The surface that this nanobody covers is built mostly from helices of its target, an archaeal helix-turn-helix type 11 domain-containing protein. A phenylalanine, a methionine and several leucines give it a nonpolar character, broken by polar and charged side chains.

The target sequence is: MDNLTTNERAIVFVLMNSDLKLSYEDLAAMLGKRKSTIRGQVNSIKQKSEGLIEEIIGENNKKRVFIPEQTRDLLLKTNKVRNKGKR

The starting nanobody (VHH) is: QVQLVESGGGLVQAGGSLRLSCTASGRTSSIFNMAWFRQAPGKEREFLATVLISTGITYYMDSVKGRFTISRDKGKNTVYLQMDSLKPEDTAVYYCTAFVFGRPATNYWGQGTQVTVSS

Here is the predicted structure of the unmutated complex.
Amino acid sequence: MDNLTTNERAIVFVLMNSDLKLSYEDLAAMLGKRKSTIRGQVNSIKQKSEGLIEEIIGENNKKRVFIPEQTRDLLLKTNKVRNKGKR
Amino acid sequence: QVQLVESGGGLVQAGGSLRLSCTASGRTSSIFNMAWFRQAPGKEREFLATVLISTGITYYMDSVKGRFTISRDKGKNTVYLQMDSLKPEDTAVYYCTAFVFGRPATNYWGQGTQVTVSS
Repeated sequence: MDNLTTNERAIVFVLMNSDLKLSYEDLAAMLGKRKSTIRGQVNSIKQKSEGLIEEIIGENNKKRVFIPEQTRDLLLKTNKVRNKGKR
Repeated sequence: QVQLVESGGGLVQAGGSLRLSCTASGRTSSIFNMAWFRQAPGKEREFLATVLISTGITYYMDSVKGRFTISRDKGKNTVYLQMDSLKPEDTAVYYCTAFVFGRPATNYWGQGTQVTVSS
């Protein structure tokens, strides 16, 4: 997280807050970048932070990316305690 | 199926402030996030900030963090960009966007509003 660029953190932000696994096209559209740029940024995140982003092959043979729920839960816990009464 | 109208652009002295507005109409219940971009002459379009419509959670690019604030109007499909401590480098056309998941997912764009920051 701390070694990510602001563009890389934007990708993580979107993935942390989406209930859906996102295509590279989705991310490109949201962030106003070429798909090739997003792919390079995701690869960079993967190199910098093992296990943060996973890929699967979704419908129509398109790659989709996401932050696994266990990883999401860990990141929220590590950053700070939020709403202790919300269990 | 979503229409966006920006307003609030204009000419302002360096160090000044402006507040941009963007109102979404149409099928607005499906909007995931609204965002602001800008494009200066001869430069690529730049993502600045976004707000998630359901939660109100925001994200800012480092270039504007601390100077710009994105917010939304409660109960309406209007977002704002408060721009403080403006610099000549902020001169650009500012665009509002709204992203909707689908087949295909679509990012809707407004027509843009010009912001000019003079020395």

Residues are numbered sequentially along each chain, not by an antibody scheme. All structures and binding effects described here are computed, and none has been measured.

In the starting complex, binder CDR2 residues T50, L52, I57 and Y59 gather around target F13. Binder F32 in CDR1 and F99 and F101 in CDR3 converge on target M30. The framework also takes part: F37 and F47 lie against target L31, and D62 forms a salt bridge with target R9. Each round makes one or more swaps in the best design so far, called the parent.

Round 1. Against the parent, F99Y/G102H is predicted to make the nanobody a better binder. Y99 keeps the phenylalanine's contacts with target D26, A29 and M30 and adds a hydrogen bond to D26, whose carboxylate is a natural partner for a hydroxyl. Position 102, also in CDR3, has no lasting contact before or after. The new bond is the likelier cause, although the swaps are not separated. Both are carried forward.

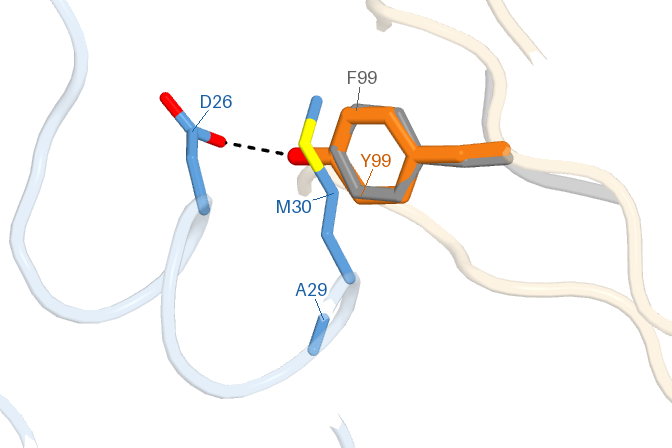
F99Y beside target D26, A29 and M30, with the old side chain in gray, the new one in orange and target residues in blue. Throughout, dashed lines are the polar contacts of just the one model drawn; a bond that most other predictions lack is treated as absent in the text.

Round 2. Carrying I57L/N107E, the modelled complex appears far less stable than the parent's. In the parent, I57 touches target F13, while N107 in CDR3 rests on target A29 and hydrogen-bonds to its backbone. Glutamate is longer, charged and unable to donate a hydrogen bond as the amide can. The variant cannot be placed reliably, however, and this round alone cannot divide the blame. The parent stays.

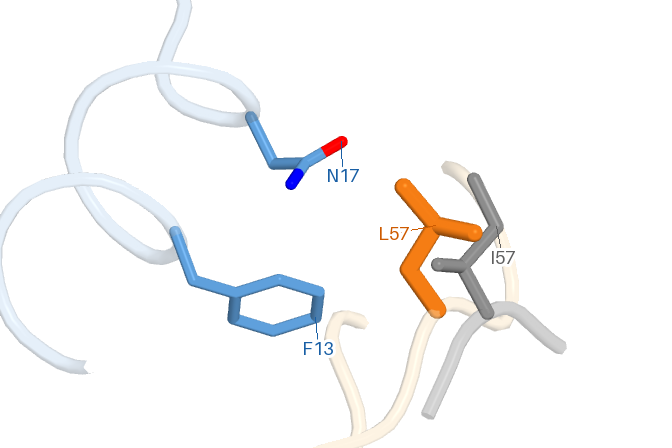
I57L with target F13 and N17.

Round 3. Once F101M is in the sequence, affinity is expected to be much lower. The ring lies against target L20, L22 and M30, whereas methionine reaches only the leucines. Elsewhere, hydrogen bonding to target T6 from binder Y59 and D62 is rearranged. A flexible chain probably covers this nonpolar patch less well than a broad, rigid ring. F101 is kept.

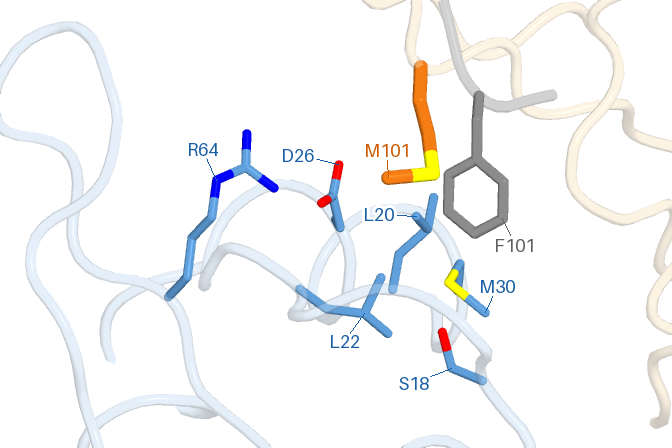
F101M among target residues including L20, L22 and M30.

Round 4. The F32G/A105V variant is predicted to be a far weaker binder than the parent. F32 contacts target N17, S18 and M30 in the parent, and A105 in CDR3 touches target D26. No dependable structure emerges for the variant. Glycine removes the whole ring and may loosen CDR1, a plausible cause, though the bulkier valine may contribute. Neither swap is retained.

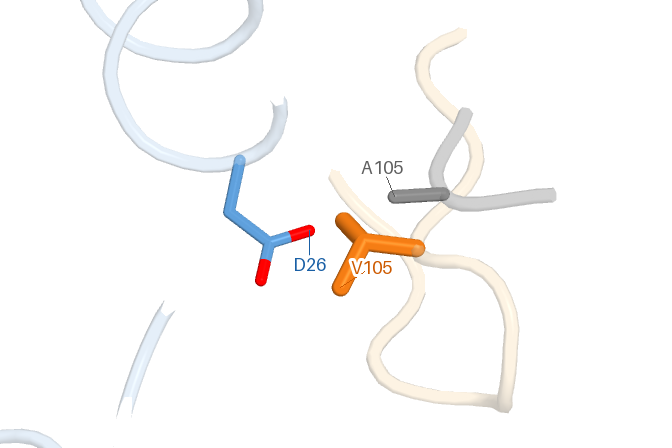
A105V near target D26, with the variant laid onto the parent's pose.

Round 5. Compared with the parent, I57L alone is predicted to improve binding. Leucine sits against target F13 just as isoleucine does, so the contacts do not explain the gain; moving the branch away from the backbone may let it fit the ring more comfortably. This variant differs from that of round 2 only at position 107, which points to N107E as the source of that loss. The parent now carries I57L/F99Y/G102H.

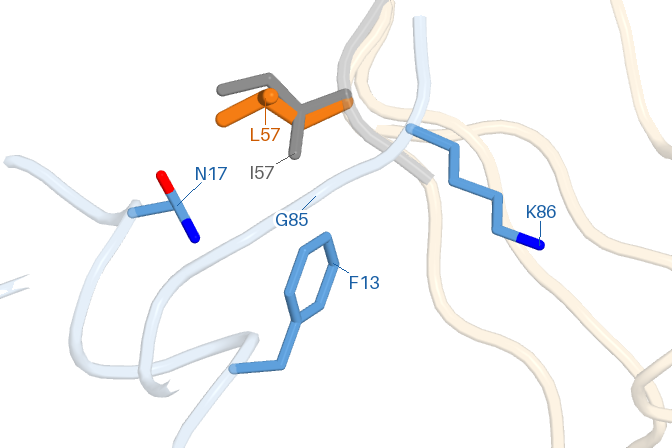
I57L with target F13, N17, G85 and K86.

Round 6. With L52Y, the computed complex looks much less stable than the parent's. L52 fits against target F13 and N17, and the tyrosine variant has no trustworthy binding geometry. A long, rigid ring may be too much for a space shared with other CDR2 side chains. Leucine stays.

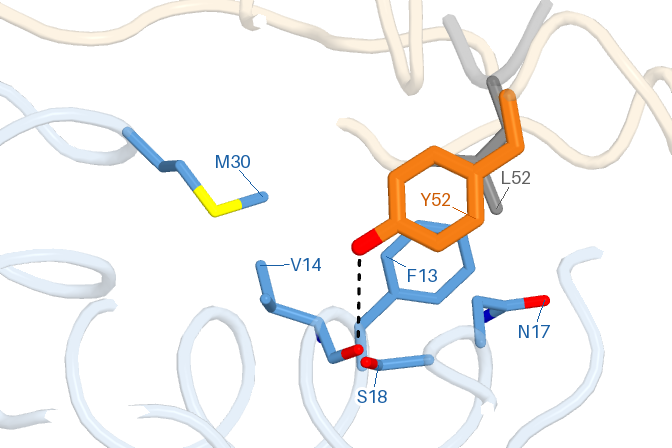
L52Y with target F13, V14, N17, S18 and M30.

Round 7. With P104S/A105V in place, predicted affinity is far lower. P104 has no persistent contact, and serine only grazes target D26 and R64. V105 keeps alanine's contact with D26, adds a backbone hydrogen bond to it and reaches target M30. Other contacts shift: binder F32 trades target S18 for L20, for example, and binder M61 leaves target N7. The local gains do not explain the result, but losing proline's restraint or making room for valine may distort CDR3. The pair is dropped.

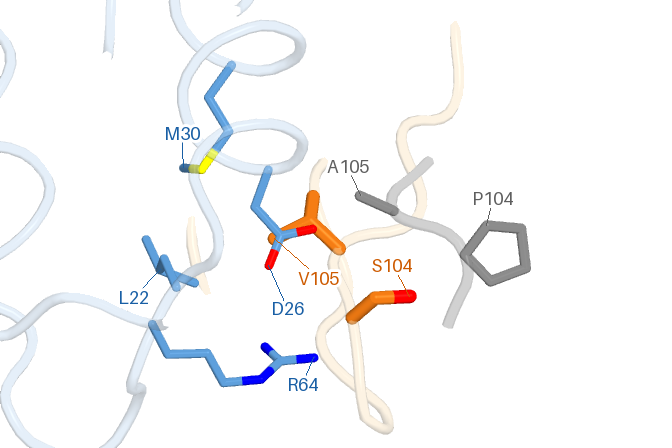
P104S/A105V with target L22, D26, M30 and R64, the parent being laid onto the new pose.

Round 8. The N33F/A105V variant is expected to bind much more weakly than the parent. In CDR1, N33 only brushes target M30, while F33 reaches F13, N17 and M30. V105 repeats its contacts from round 7, and binder Y99 gains a hydrogen bond to the M30 backbone. Yet binder F32 loses target N17 and S18, and binder L52 loses F13. The added bulk seems to win contacts by displacing established ones, though neither swap is isolated. The parent is unchanged.

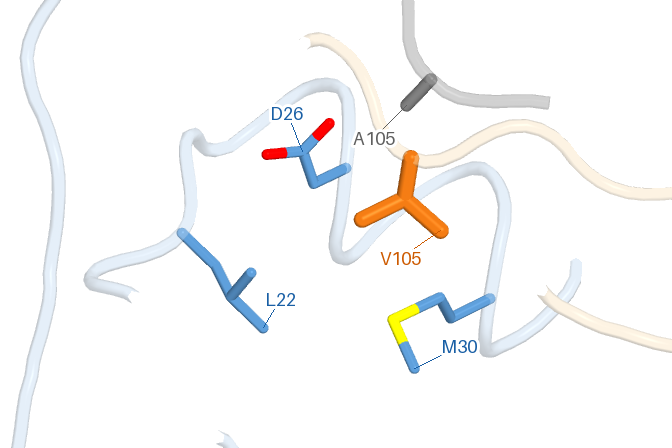
A105V with target L22, D26 and M30, the parent being laid onto the new pose.

Round 9. Against the parent, F32V/Y99F is predicted to leave a far poorer binder. The variant's placement is uncertain, so only the old contacts offer guidance. Valine is probably too short to span target N17, S18 and M30 as F32 does, and phenylalanine lacks the hydroxyl that Y99 offers target D26. Either loss could matter, and both swaps are discarded.

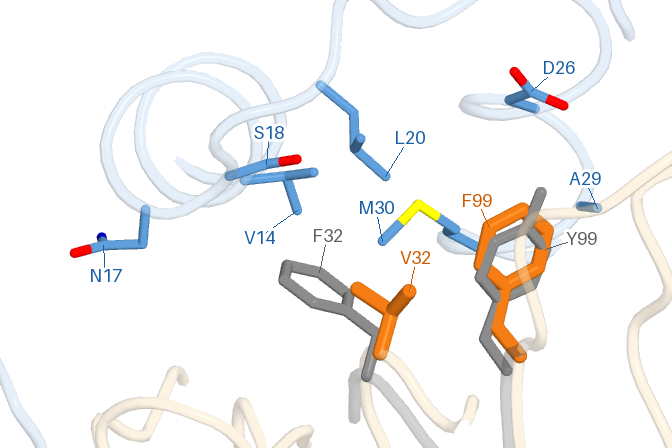
F32V/Y99F with target residues including N17, S18, D26, A29 and M30.

Round 10. Carrying Y59K/Y99H, the complex is computed to be far less stable than the parent's. Y59 hydrogen-bonds to the side chain and backbone of target T6 and lies along R9, A10 and F13. Lysine gives up the ring and would bring a positive charge near R9, while histidine at 99 may fall short of target D26. With no reliable model of the variant, these remain inferences. Both tyrosines stay.

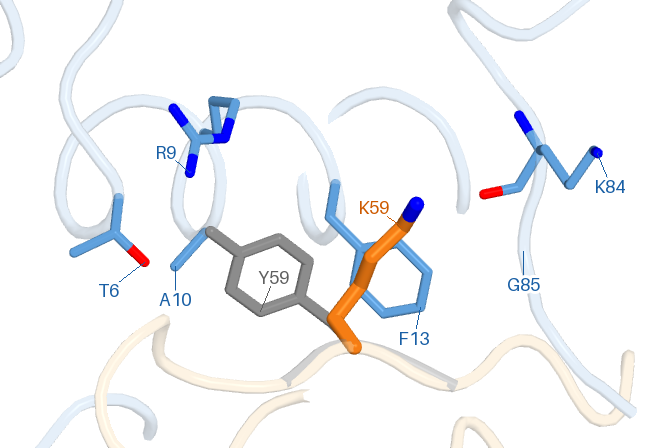
Y59K near target T6, R9, A10 and F13, with the variant laid onto the parent's pose.

Round 11. Once L52T/Y99F is introduced, modelled affinity drops sharply. The smaller, more polar threonine scarcely reaches target F13 and N17, where leucine sits snugly. F99 still lies against target D26, A29 and M30 but makes no hydrogen bond. Each swap removes an identifiable interaction, and their shares cannot be separated. Neither goes forward.

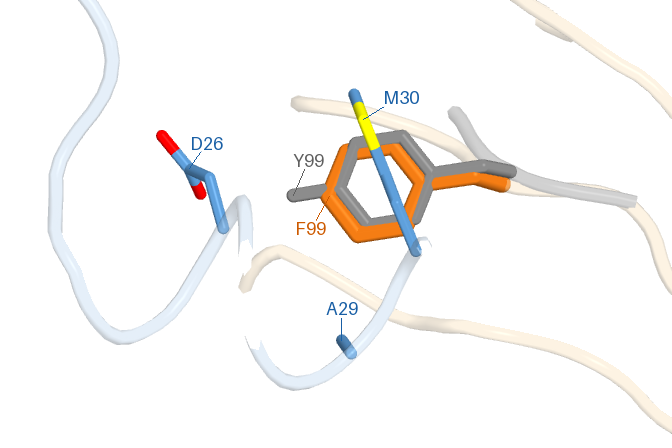
Y99F with target D26, A29 and M30.

Round 12. The L57M/T58S variant is about the same as the parent in predicted binding. Methionine preserves the contact with target F13 and extends to N17 and K84. Position 58 remains marginal, skimming target F13 and R87 as threonine, and F13 and G85 as serine. Position 57 seems to accept another flexible nonpolar chain, at least in this pairing, but the parent is retained.

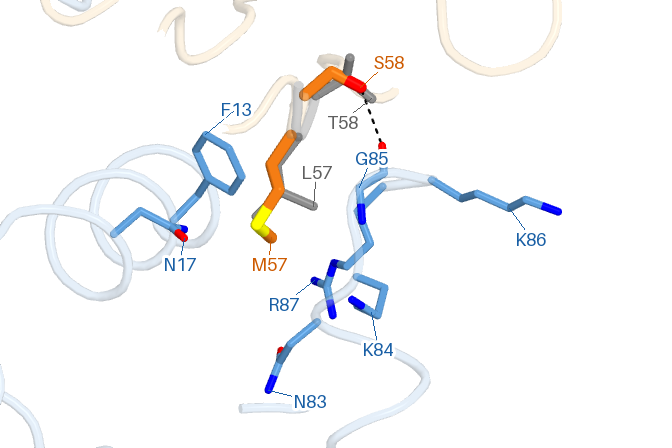
L57M/T58S with target residues including F13, N17, K84, G85 and R87.

Round 13. Relative to the parent, F32K is predicted to make a much poorer binder. The ring's contacts with target N17, S18 and M30 give way to a complex that cannot be modelled with confidence. This time the change at 32 stands alone. Lysine offers length but no flat face, and its charge would be costly to bury beside M30. A need for the ring would also fit the glycine and valine variants. F32 stays.

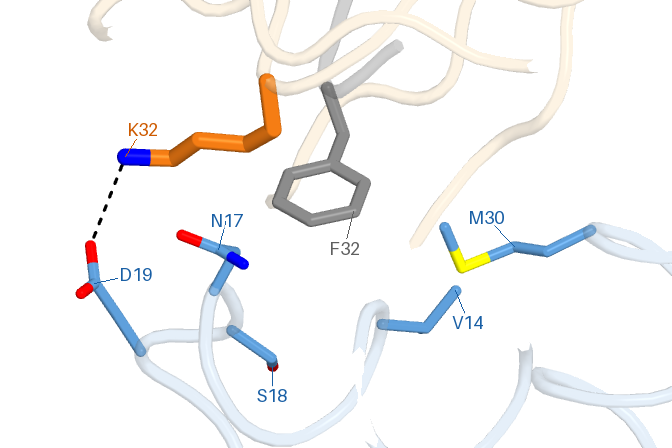
F32K with target V14, N17, S18, D19 and M30.

Round 14. With L52W/F101W, the predicted complex appears far less stable than the parent's. In the present parent, L52 meets target F13 and N17, and F101 meets target L20 and L22. The variant finds no well-defined position. Tryptophan preserves hydrophobicity, so excess size at one or both sites is a reasonable suspicion. The swaps are set aside.

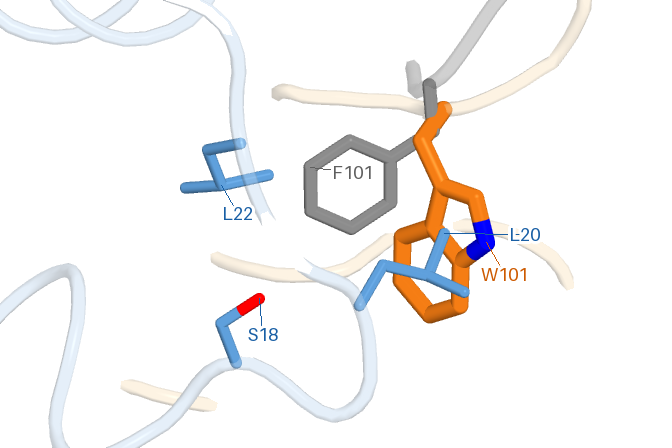
F101W with target S18, L20 and L22.

Round 15. Once L57D is in the sequence, affinity is predicted to be much lower. Aspartate still touches target F13, so contact alone does not account for the difference. Isoleucine, leucine and methionine all present a nonpolar surface to that ring, whereas a carboxylate probably sheds water there without gaining a polar partner. L57 remains.

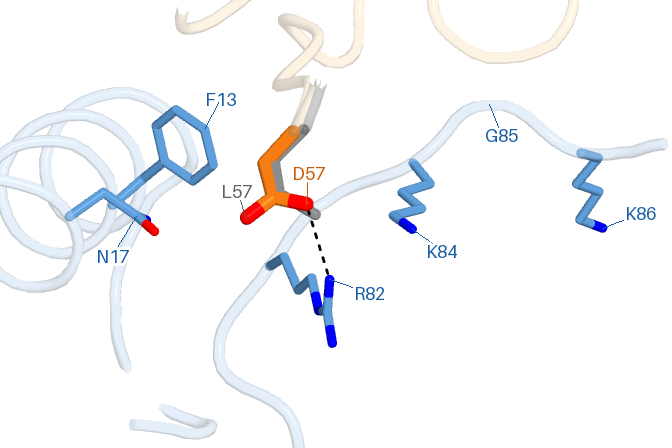
L57D with target F13, N17, R82, K84, G85 and K86.

Round 16. The L52F variant is computed to be a far weaker binder than the parent. Phenylalanine keeps leucine's contacts with target F13 and N17 and adds V14, but binder T50 and L57 both lose F13. Binder Y59 also gives up a hydrogen bond to target T6, while D62 gains one. The larger ring appears to push its neighbours off F13, in keeping with the tyrosine and tryptophan variants. The parent stands.

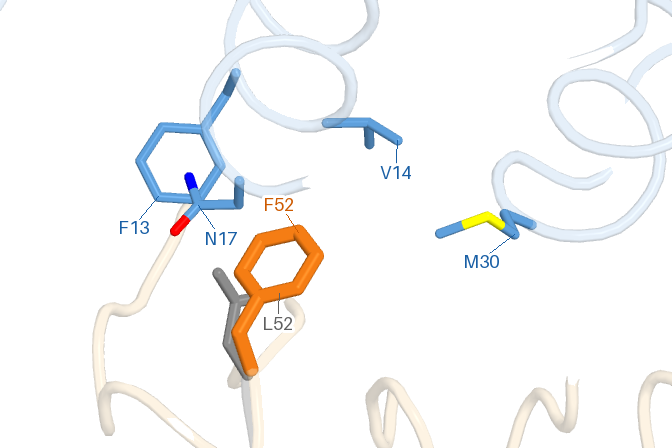
L52F with target F13, V14, N17 and M30.

Round 17. Against the parent, Y59I is expected to leave the nanobody a far poorer binder. No convincing arrangement is found for the variant. Isoleucine has no hydroxyl for target T6 and is probably too short to stretch along R9, A10 and F13 as tyrosine does. Nonpolar character alone seems insufficient here, and Y59 is kept.

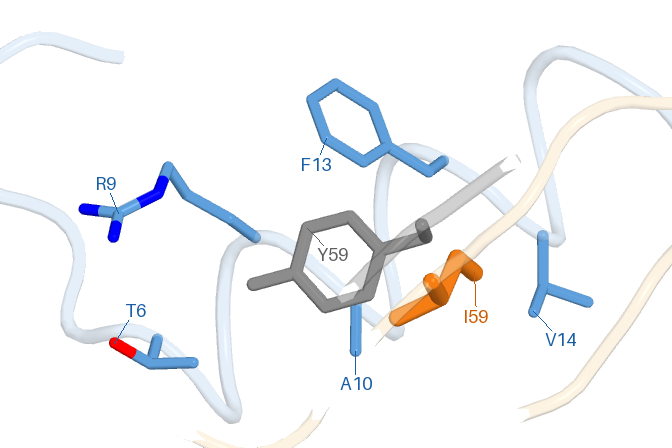
Y59I with target T6, R9, A10, F13 and V14.

Round 18. Carrying Y99D, the modelled complex appears much less stable than the parent's. Its geometry is unresolved, but aspartate removes the ring that covers target A29 and M30 and would replace a hydrogen bond to D26 with a nearby like charge. Lost packing and repulsion are both plausible causes. Y99 stays.

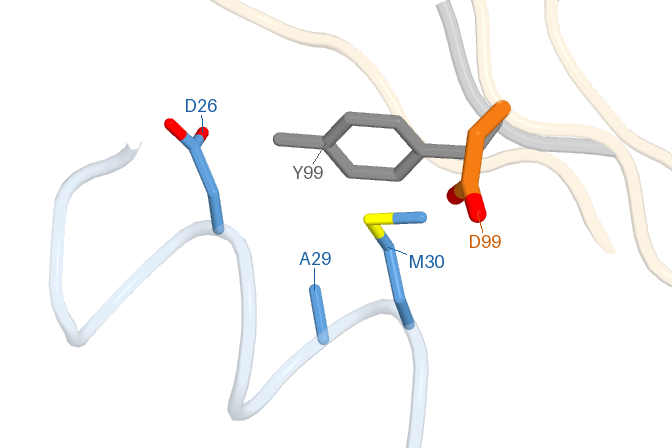
Y99D near target D26, A29 and M30, with the variant laid onto the parent's pose.

The best design overall is that of round 5, carrying I57L/F99Y/G102H. It is predicted to bind far better than the starting nanobody, and its interface is modelled with confidence.

Its sequence is: QVQLVESGGGLVQAGGSLRLSCTASGRTSSIFNMAWFRQAPGKEREFLATVLISTGLTYYMDSVKGRFTISRDKGKNTVYLQMDSLKPEDTAVYYCTAYVFHRPATNYWGQGTQVTVSS

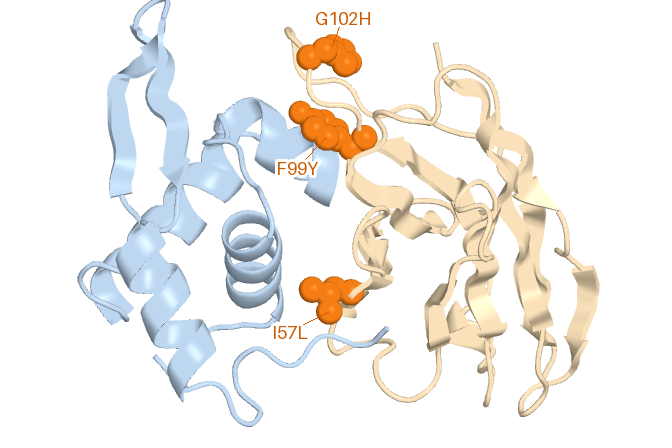
The whole final complex, with the target in pale blue, the binder in pale orange and the side chains that differ from the start as orange spheres.

The predictions favor a binder that surrounds target F13 with closely fitted nonpolar side chains. Leucine suits binder position 52, where every variant with a ring or the smaller threonine fares much worse. Leucine also suits 57, where methionine appears tolerable and aspartate does not. Phenylalanine is favored at binder 32, against target N17, S18 and M30, and at binder 101, against target L20 and L22.

Where a polar group adjoins the packing surface, the predictions favor tyrosine: binder Y59 for target T6, and binder Y99, gained together with H102, for target D26. Binder N107 is worth keeping for its bond to the target A29 backbone. The framework contacts of F37, F47, M61 and D62 persist, although no swap tests them. The changes to avoid are removal of the established rings, new charges at binder 32, 57, 99 or 107, and added bulk that gains contacts at the expense of its neighbours.